The target is a bacterial PilZ domain-containing protein. PilZ domains are best known as sensors of the bacterial messenger cyclic di-GMP.

Target sequence: MDLQEIKRKYFRINIKGNDAFSIKVNNVPHELIEIGDTGIGIKLTSEDIFYTVEDKLPIELKAENQVYNFQGKVVHITPTGPEDFLCGIEFINVDKDTQTKWMNFVQSSREKVFKEE

The site combines loop residues Ser46, Glu47, Ile49 to Val53, Pro82 and Glu83 with strand residues Glu54, Asp55, Ile77, Pro79 and Phe85. Ile49, Phe50, Val53, Ile77, Pro79 and Phe85 offer nonpolar surface. Glu47, Glu83, Glu54 and Asp55 supply negative charge, and exposed loop backbone offers hydrogen bonds.

The binder is a 73-residue helical minibinder, and the starting design is the first incumbent.

Starting design: SELEEKRAEAKELYEEFEELLKAAKLEKDKSLRRQKAAQAYQVMQEVVKVGIEEFVALAREKKGTLREVVRAN

Co-folded model of the target and the binder:
């Protein structure tokens, strides 16, 4: 399995600026930056200093015409600029049907990105 | 012990966080204040990651103060 195939199957996808996606974390809209099999990444700015690692928060994620409701746990908050952070959130307690649907969607999205590159 | 080492680490990180927060509170330039607050916020996450309950609770109590420092005009 080559590096491109590994990227296609397992890596998080950068979806910054993609209008087909929107997210609320704790009922607050945020910019969705990336998606992966078990979680997501959102952008935080200095205006968003209220999340802490280990916080458990509800997530409403709209992807194209589907709505996913997850419980998420903040796993990292990593600087990406002087006042900007990438906040990684891992899904927890996901039922099997939702997990399967989400993972299938993410894999389809990976394949679209790989095909366009 | 490993617990004593982690408690010492959390204490040092919490003290660093408090110093950064104090520096941000004193900074009059809005842009620089926001940058110092972002540094404090980063260290706060490290305090929580160490996972010593005493210091996790102290750090979580400071979230509101940190937000106020960032949002001040």
């Amino acid at each position: 399995m080559d590096l491109q195939e590994i990227k296609r199957k397992y890596f998080r996808i950068n979806i910054k600026g993609n209008d087909a996606f929107s997210i609320k974390v704790n009922n607050v809209p945020h910019e969705l930056i990336e998606i992966g099999d078990t979680g997501i990444g959102i952008k935080l700015t200095s205006e968003d200093i209220f999340y802490t690692v280990e916080d458990k928060l509800p997530i409403e994620l709209k992807a194209e015409n589907q709505v996913y409701n997850f419980q998420g746990k903040v796993v990292h908050i990593t600087p990406t600029g002087p006042e900007d952070f990438l906040c990684g959130i891992e899904f927890i307690n996901v039922d099997k049907d939702t997990q399967t649907k989400w993972m299938n969607f993410v894999q389809s999205s990976r394949e679209k990105v790989f095909k366009e590159e | 012990s490993e617990l004593e080492e982690k408690r010492a680490e959390a204490k040092e990180l919490y003290e660093e966080f408090e110093e950064l927060l104090k520096a941000a509170k004193l900074e009059k330039d809005k842009s620089l204040r926001r940058q110092k607050a972002a540094q404090a916020y980063q260290v706060m996450q490290e305090v929580v990651k160490v996972g010593i309950e005493e210091f996790v609770a102290l750090a979580r109590e400071k979230k509101g103060t940190l937000r106020e420092v960032v949002r001040a005009n």

Helices 2 and 3 of the binder make the contacts. Tyr41 and Gln45 sit mid-interface on helix 2, with Arg34 and Ala38 nearer one end. Arg60, Lys63, Leu66, Arg67 and Val70 line helix 3. The structures and every binding outcome below were computed by models; nothing here was measured.

## Trial 1: Q45L

The mutation replaced Gln45 on helix 2 with leucine. In the incumbent, the Gln45 side chain hydrogen-bonded to the backbone of target Tyr51 and Val53 and packed against Thr52 and Ile77.

Q45L was a poorer predicted binder, so the starting design remained the incumbent. The model did not settle on a position for Leu45. Leucine can still pack but cannot hydrogen-bond through its side chain, so losing the two backbone bonds probably mattered.

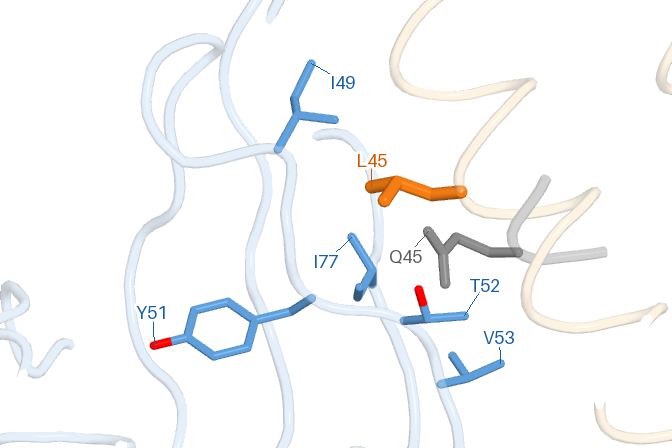
Q45L laid onto the earlier design's pose, with the old side chain gray, the new one orange, and target residues including Tyr51, Val53 and Ile77 blue. Dashes in these pictures mark polar contacts in a single prediction; the text counts only contacts that most of the models share.

## Trial 2: Y41I/R60N

Tyr41 packed on target Ile49, Ile77 and Phe85 and hydrogen-bonded to the backbone of Tyr51. On helix 3, Arg60 packed on Thr52, hydrogen-bonded to the backbone of Val53 and formed a salt bridge with Asp55. The mutations made these isoleucine and asparagine.

The pair was a poorer predicted binder, and the incumbent stood. Neither new side chain had a dependable modelled position. Isoleucine lacks the aromatic ring and asparagine lacks the positive charge; either loss, or both, may have contributed.

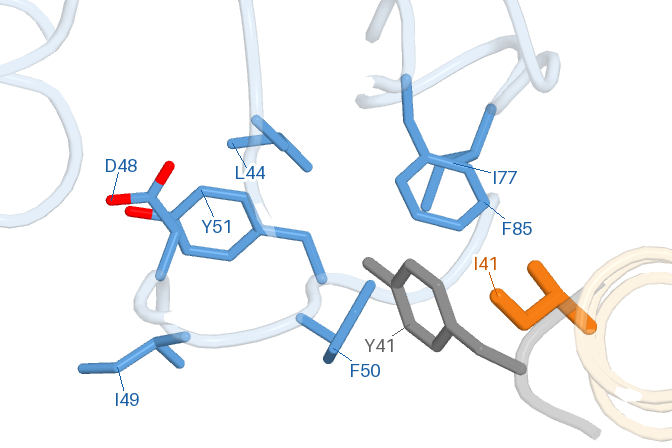
Y41I beside target residues including Ile49, Tyr51, Ile77 and Phe85.

## Trial 3: Y41E/R71M

Here Tyr41, with the same contacts as before, became glutamate. Arg71, on helix 3 and only marginally in contact with target Glu47, became methionine.

Again the result was a poorer predicted binder than the incumbent, which was kept. No reliable contacts could be read for either new residue. A likely factor is the negative charge that Y41E placed among Ile49, Ile77 and Phe85, though the trial did not separate the two mutations.

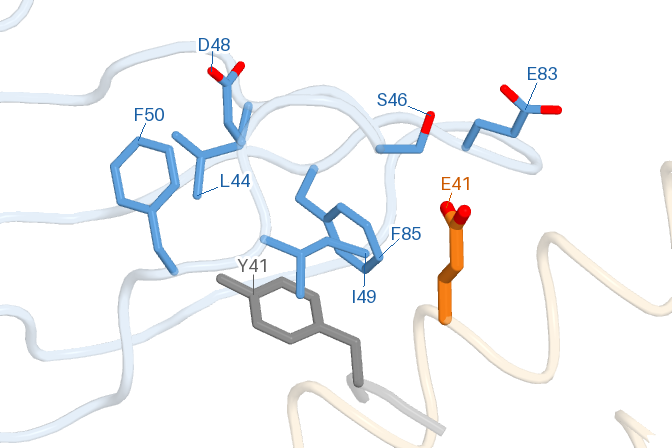
Y41E laid onto the earlier design's pose, near target residues including Ile49, Phe50 and Phe85.

## Trial 4: R34Q/Q45I/K49S/L66A

Four contact residues changed. Arg34 hydrogen-bonded to target Ser46, formed salt bridges with Glu47 and Glu83, and packed on Glu83. Gln45 made its two backbone hydrogen bonds and packed on Thr52 and Ile77. Lys49 packed on Val53, and Leu66 on Ile49.

The combination was a poorer predicted binder and was not carried forward. All four replacements were left without a trustworthy placement. The set removed charge, hydrogen-bonding ability and nonpolar bulk together, so the result cannot be assigned to one position.

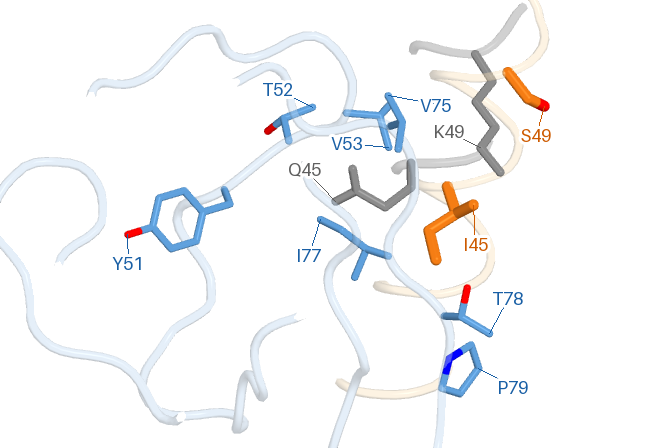
Q45I and K49S laid onto the earlier design's pose, near target residues including Tyr51, Val53 and Ile77.

## Trial 5: A38M/Y41F/Q45E/L66F

Ala38 packed on target Phe85, and Leu66 on Ile49. Between them, Tyr41 and Gln45 covered Ile49, Thr52, Ile77 and Phe85 and hydrogen-bonded to loop backbone. This trial enlarged Ala38 and Leu66, removed the hydroxyl of Tyr41, and gave position 45 a negative charge.

Compared with the incumbent, this was a poorer predicted binder, so the starting design was retained. The new side chains had no clear modelled contacts. Q45E added negative charge to a site already rich in acids, a plausible cost, but the other three mutations could also have mattered.

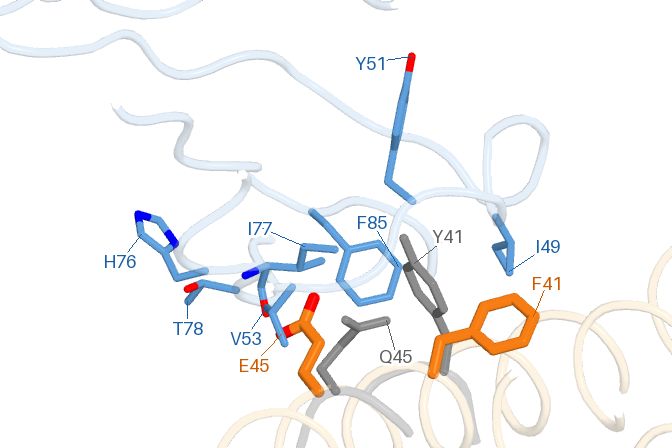
Y41F and Q45E laid onto the earlier design's pose, near target residues including Ile49, Tyr51, Ile77 and Phe85.

## Trial 6: R34K

This single mutation exchanged one positively charged residue for another. Arg34 hydrogen-bonded to target Ser46, paired with both Glu47 and Glu83, and packed on Glu83.

R34K was about as good a predicted binder as the incumbent, which stayed in place. Lys34 kept the salt bridge with Glu47 and the packing on Glu83, but lost the Ser46 hydrogen bond and the Glu83 salt bridge. Retained positive charge probably explains why so little changed.

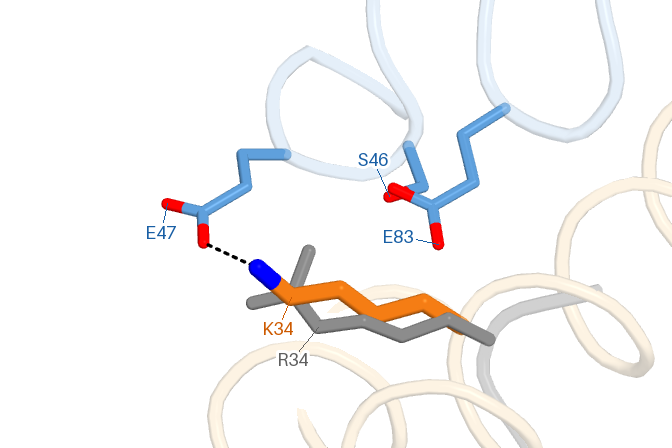
R34K beside target Ser46, Glu47 and Glu83.

## Trial 7: A38K

Ala38, one turn along helix 2 from Arg34, packed its small side chain on target Phe85. The mutation put a long, charged lysine there.

The variant was a poorer predicted binder; Ala38 was kept in the incumbent. Lys38 had no well-defined contacts in the model. Placing a charge where the incumbent packed on an aromatic ring was probably unfavorable.

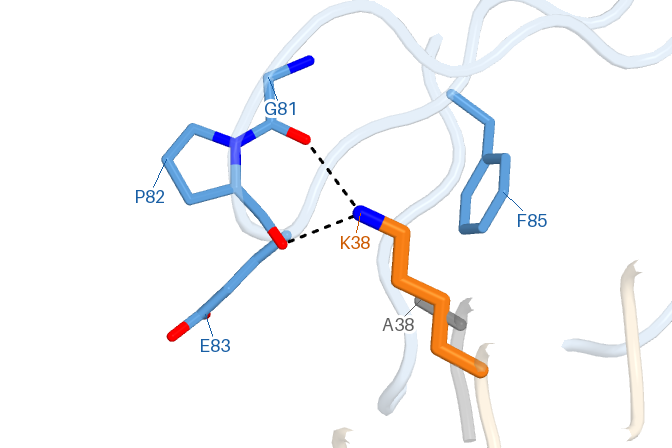
A38K beside target Pro82, Glu83 and Phe85.

## Trial 8: R34A/K63Y

Both mutations removed a positive charge. Arg34 served target Ser46, Glu47 and Glu83. Lys63, on helix 3, hydrogen-bonded to the backbone of Phe50, packed on that residue, and formed a salt bridge with Asp55.

R34A/K63Y was a poorer predicted binder than the incumbent, which did not change. Neither Ala34 nor Tyr63 was placed with certainty. Neither can replace the lost salt bridges, a likely reason for the decline, though the share owed to each is unknown.

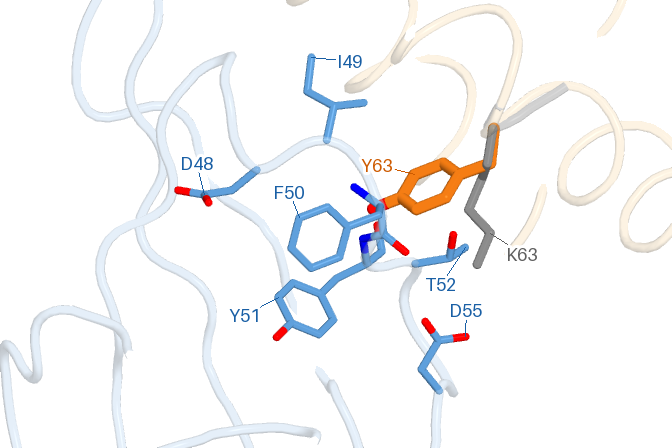
K63Y laid onto the earlier design's pose, near target residues including Phe50 and Asp55.

## Trial 9: S31R/V48R/L66F

Ser31 made only slight contact with target Glu83. Val48 packed on Thr52 and Val53, and Leu66 on Ile49. The mutations introduced two arginines on helix 2 and a larger, aromatic residue on helix 3.

This trial too gave a poorer predicted binder, leaving the incumbent as it was. The model offered no firm contacts for the three newcomers. V48R replaced a nonpolar side chain with a charged one, which may have hurt packing, but its effect was not isolated.

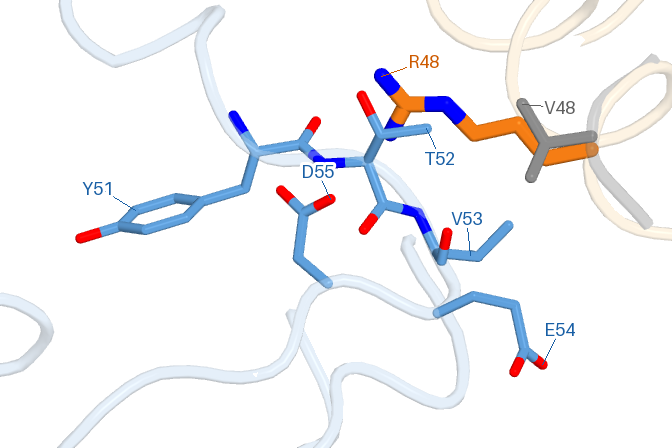
V48R laid onto the earlier design's pose, near target residues including Thr52, Val53 and Asp55.

## Trial 10: R34T/R60P/K63R/R71K

Arg34 engaged target Ser46, Glu47 and Glu83. Arg60 and Lys63 each formed a salt bridge with Asp55 and hydrogen-bonded to loop backbone, while Arg71 barely reached Glu47. K63R and R71K preserved charge; R34T and R60P did not.

The four mutations together made a poorer predicted binder, and none was adopted. Their new contacts were too uncertain to interpret. Proline usually disrupts a helix, so R60P is a reasonable suspect, alongside the charge lost at position 34.

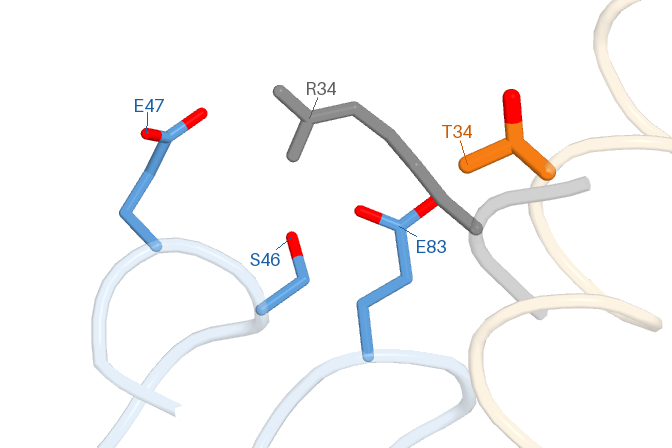
R34T laid onto the earlier design's pose, near target Ser46, Glu47 and Glu83.

## Trial 11: R34H/Y41R/L66M/V70I

Tyr41 packed on target Ile49, Ile77 and Phe85, with a hydrogen bond to the backbone of Tyr51. Arg34 bound the Ser46, Glu47 and Glu83 area, Leu66 packed on Ile49, and Val70 packed on Ser46. All four were replaced.

The predicted binder was poorer, and the starting design was still the incumbent. No new side chain settled into a credible position. Y41R put a charge in place of an aromatic ring on a largely nonpolar patch, a likely but unisolated cost.

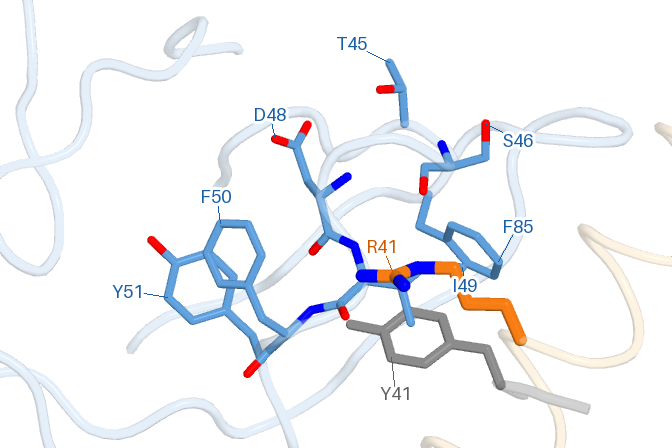
Y41R laid onto the earlier design's pose, near target residues including Ile49, Tyr51 and Phe85.

## Trial 12: Q45M

Position 45 was tested alone once more, this time with methionine, which is flexible and nonpolar. The Gln45 it replaced hydrogen-bonded to the backbone of target Tyr51 and Val53 and packed on Thr52 and Ile77.

Q45M was a poorer predicted binder, so Gln45 stayed. Met45 had no dependable modelled contacts. As with Q45L, the probable loss was the amide's ability to hydrogen-bond to the loop.

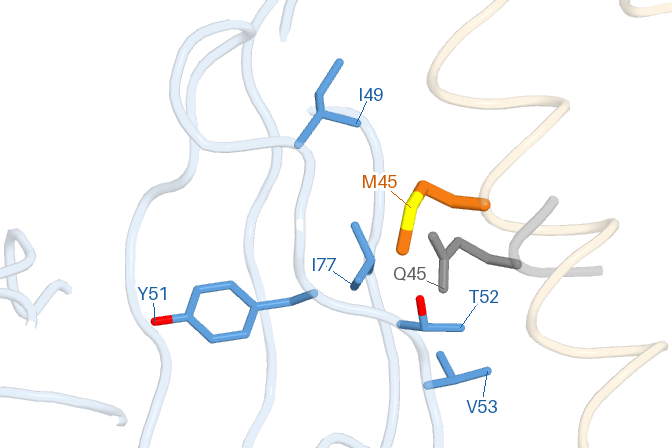
Q45M laid onto the earlier design's pose, near target residues including Tyr51, Val53 and Ile77.

## Trial 13: Q35M/V48R/R60A

Gln35 packed on target Pro82, and Val48 on Thr52 and Val53. Arg60 packed on Thr52, hydrogen-bonded to the backbone of Val53 and paired with Asp55. The mutations added a charge at position 48 and removed one at position 60.

This combination was a poorer predicted binder than the incumbent and was dropped. None of the three replacements could be positioned with confidence. Alanine cannot form the Asp55 salt bridge, which may have contributed, as may V48R.

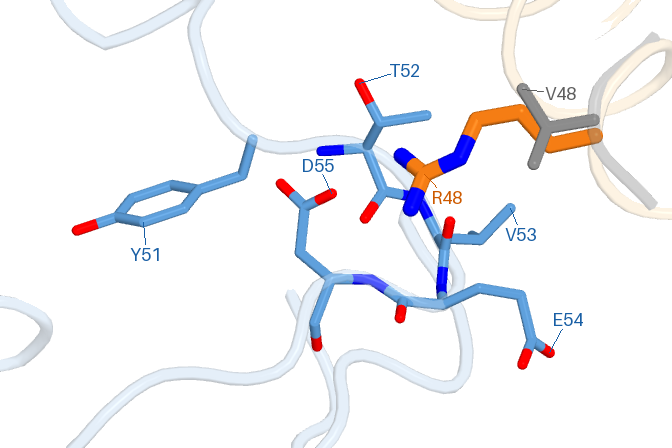
V48R laid onto the earlier design's pose, near target residues including Thr52, Val53 and Asp55.

## Trial 14: A38L

Ala38 returned to trial, now as leucine. The original alanine packed only on target Phe85.

A38L was a better predicted binder and became the incumbent. Leu38 packed on both Glu83 and Phe85, and Val70 gained packing on Ile49. Against that, Arg34 lost its salt bridge with Glu47, Gln35 its packing on Pro82, and Leu66 its packing on Ile49. The larger nonpolar side chain probably made better use of the surface around Phe85.

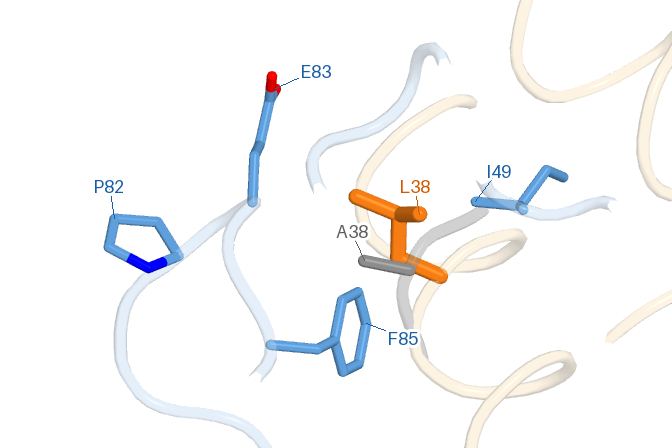
A38L beside target Ile49, Pro82, Glu83 and Phe85.

## Trial 15: Q42M/V48A/E61A

Starting from the A38L design, this trial changed Gln42, which packed on target Pro79, and Val48, which now packed on Thr52. Glu61 on helix 3 had no steady target contact.

The triple mutant was a better predicted binder and replaced the incumbent. Met42 packed on Ile77, Pro79 and Phe85; Ala48 packed on Val53; Ala61 remained out of contact. Arg34 no longer packed on Glu83. Wider nonpolar contact from Met42 is the likeliest visible contributor, but the mutations were not tested separately.

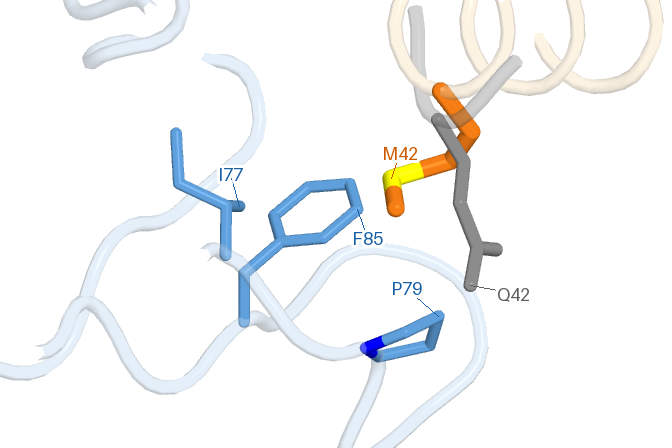
Q42M beside target Ile77, Pro79 and Phe85.

## Trial 16: V47I/R60K

Val47 had no steady target contact. Arg60 in the current incumbent packed on target Thr52 and formed a salt bridge with Asp55. The mutations were both conservative: a slightly larger nonpolar residue and a different positive one.

V47I/R60K was a better predicted binder and was carried forward. Lys60 kept both of Arg60's contacts, and Ile47 still made none. Retained charge fits the preserved salt bridge, but the contacts do not explain the improvement.

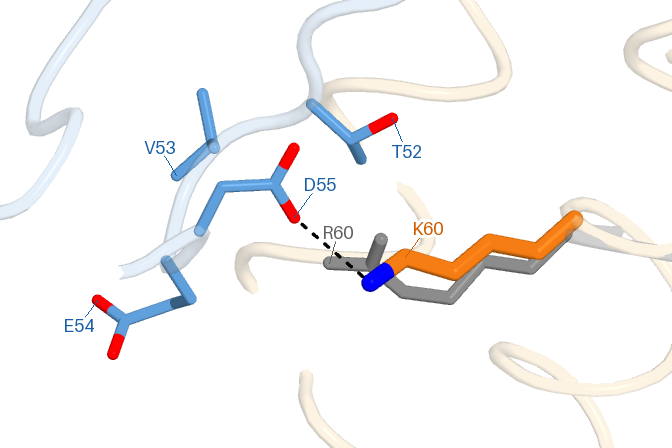
R60K beside target Thr52, Val53, Glu54 and Asp55.

## Trial 17: E5R/S31K/Y41F/M44L

Glu5 on helix 1 and Ser31 on helix 2 lacked steady target contacts. Tyr41 still packed on Ile49, Ile77 and Phe85 and hydrogen-bonded to the backbone of Tyr51, while Met44 only grazed Thr52.

With all four mutations, the design was a better predicted binder and became the incumbent. Phe41 kept the three packing contacts but lost the hydrogen bond. Leu44 packed on Thr52, and Gln45 gained a hydrogen bond to the backbone of Tyr51. The retained aromatic ring probably preserved the nonpolar contact; the source of the gain remains unresolved.

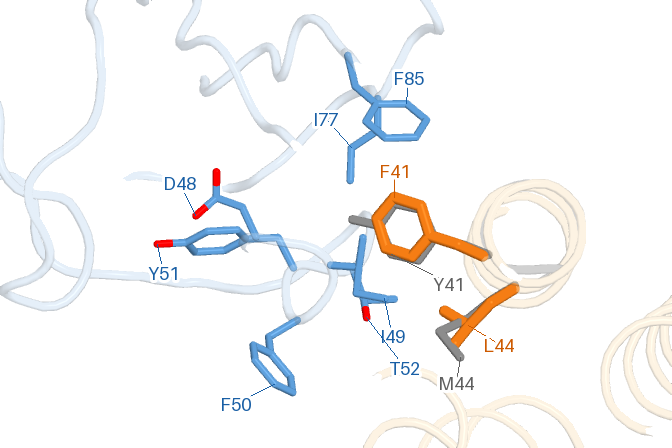
Y41F and M44L beside target residues including Ile49, Tyr51, Thr52, Ile77 and Phe85.

## Final design

The trial 17 design was the overall best, and a far better predicted binder than the starting design.

Final sequence: SELERKRAEAKELYEEFEELLKAAKLEKDKKLRRQKALQAFMVLQEIAKVGIEEFVALAKAKKGTLREVVRAN

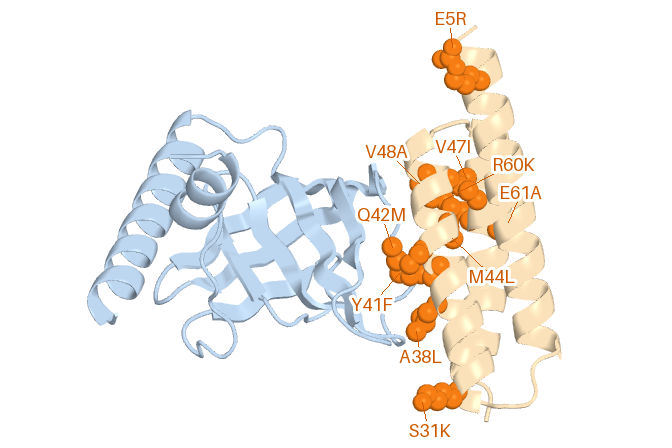
The whole final complex, with the target pale blue, the binder pale orange, and side chains that differ from the start shown as orange spheres.

## What this target wants from a binder

The predictions favor a nonpolar core on helix 2. Position 38 has the clearest evidence: alone, leucine improved on alanine and lysine did worse. Position 41 appears to suit an aromatic residue. Phenylalanine was present in one poorer combination and one better one, so its hydroxyl-free ring is acceptable in the right context; isoleucine, glutamate and arginine appeared only in poorer combinations. Methionine at 42 and leucine at 44 fit the final interface, though neither was tested alone.

Position 45 should stay glutamine, whose side chain both packs and hydrogen-bonds to the loop backbone. Leucine and methionine each failed to match it alone.

Around this core, positive charge suits the target's acids. Lysine matched arginine at 34, facing Glu47 and Glu83, and lysine at 60 kept the Asp55 salt bridge. Keeping Lys63 is sensible, but its replacements were never isolated. Leu66 and Val70 supply nonpolar contact with Ile49 in the final model, and no replacement at either position appeared in an improved design.

The predictions advise against charge at positions 38 and 41, and against giving up the polar side chain at 45. Arginine at 48 and uncharged residues at 34 or 60 also deserve caution, although those warnings come from combined mutations.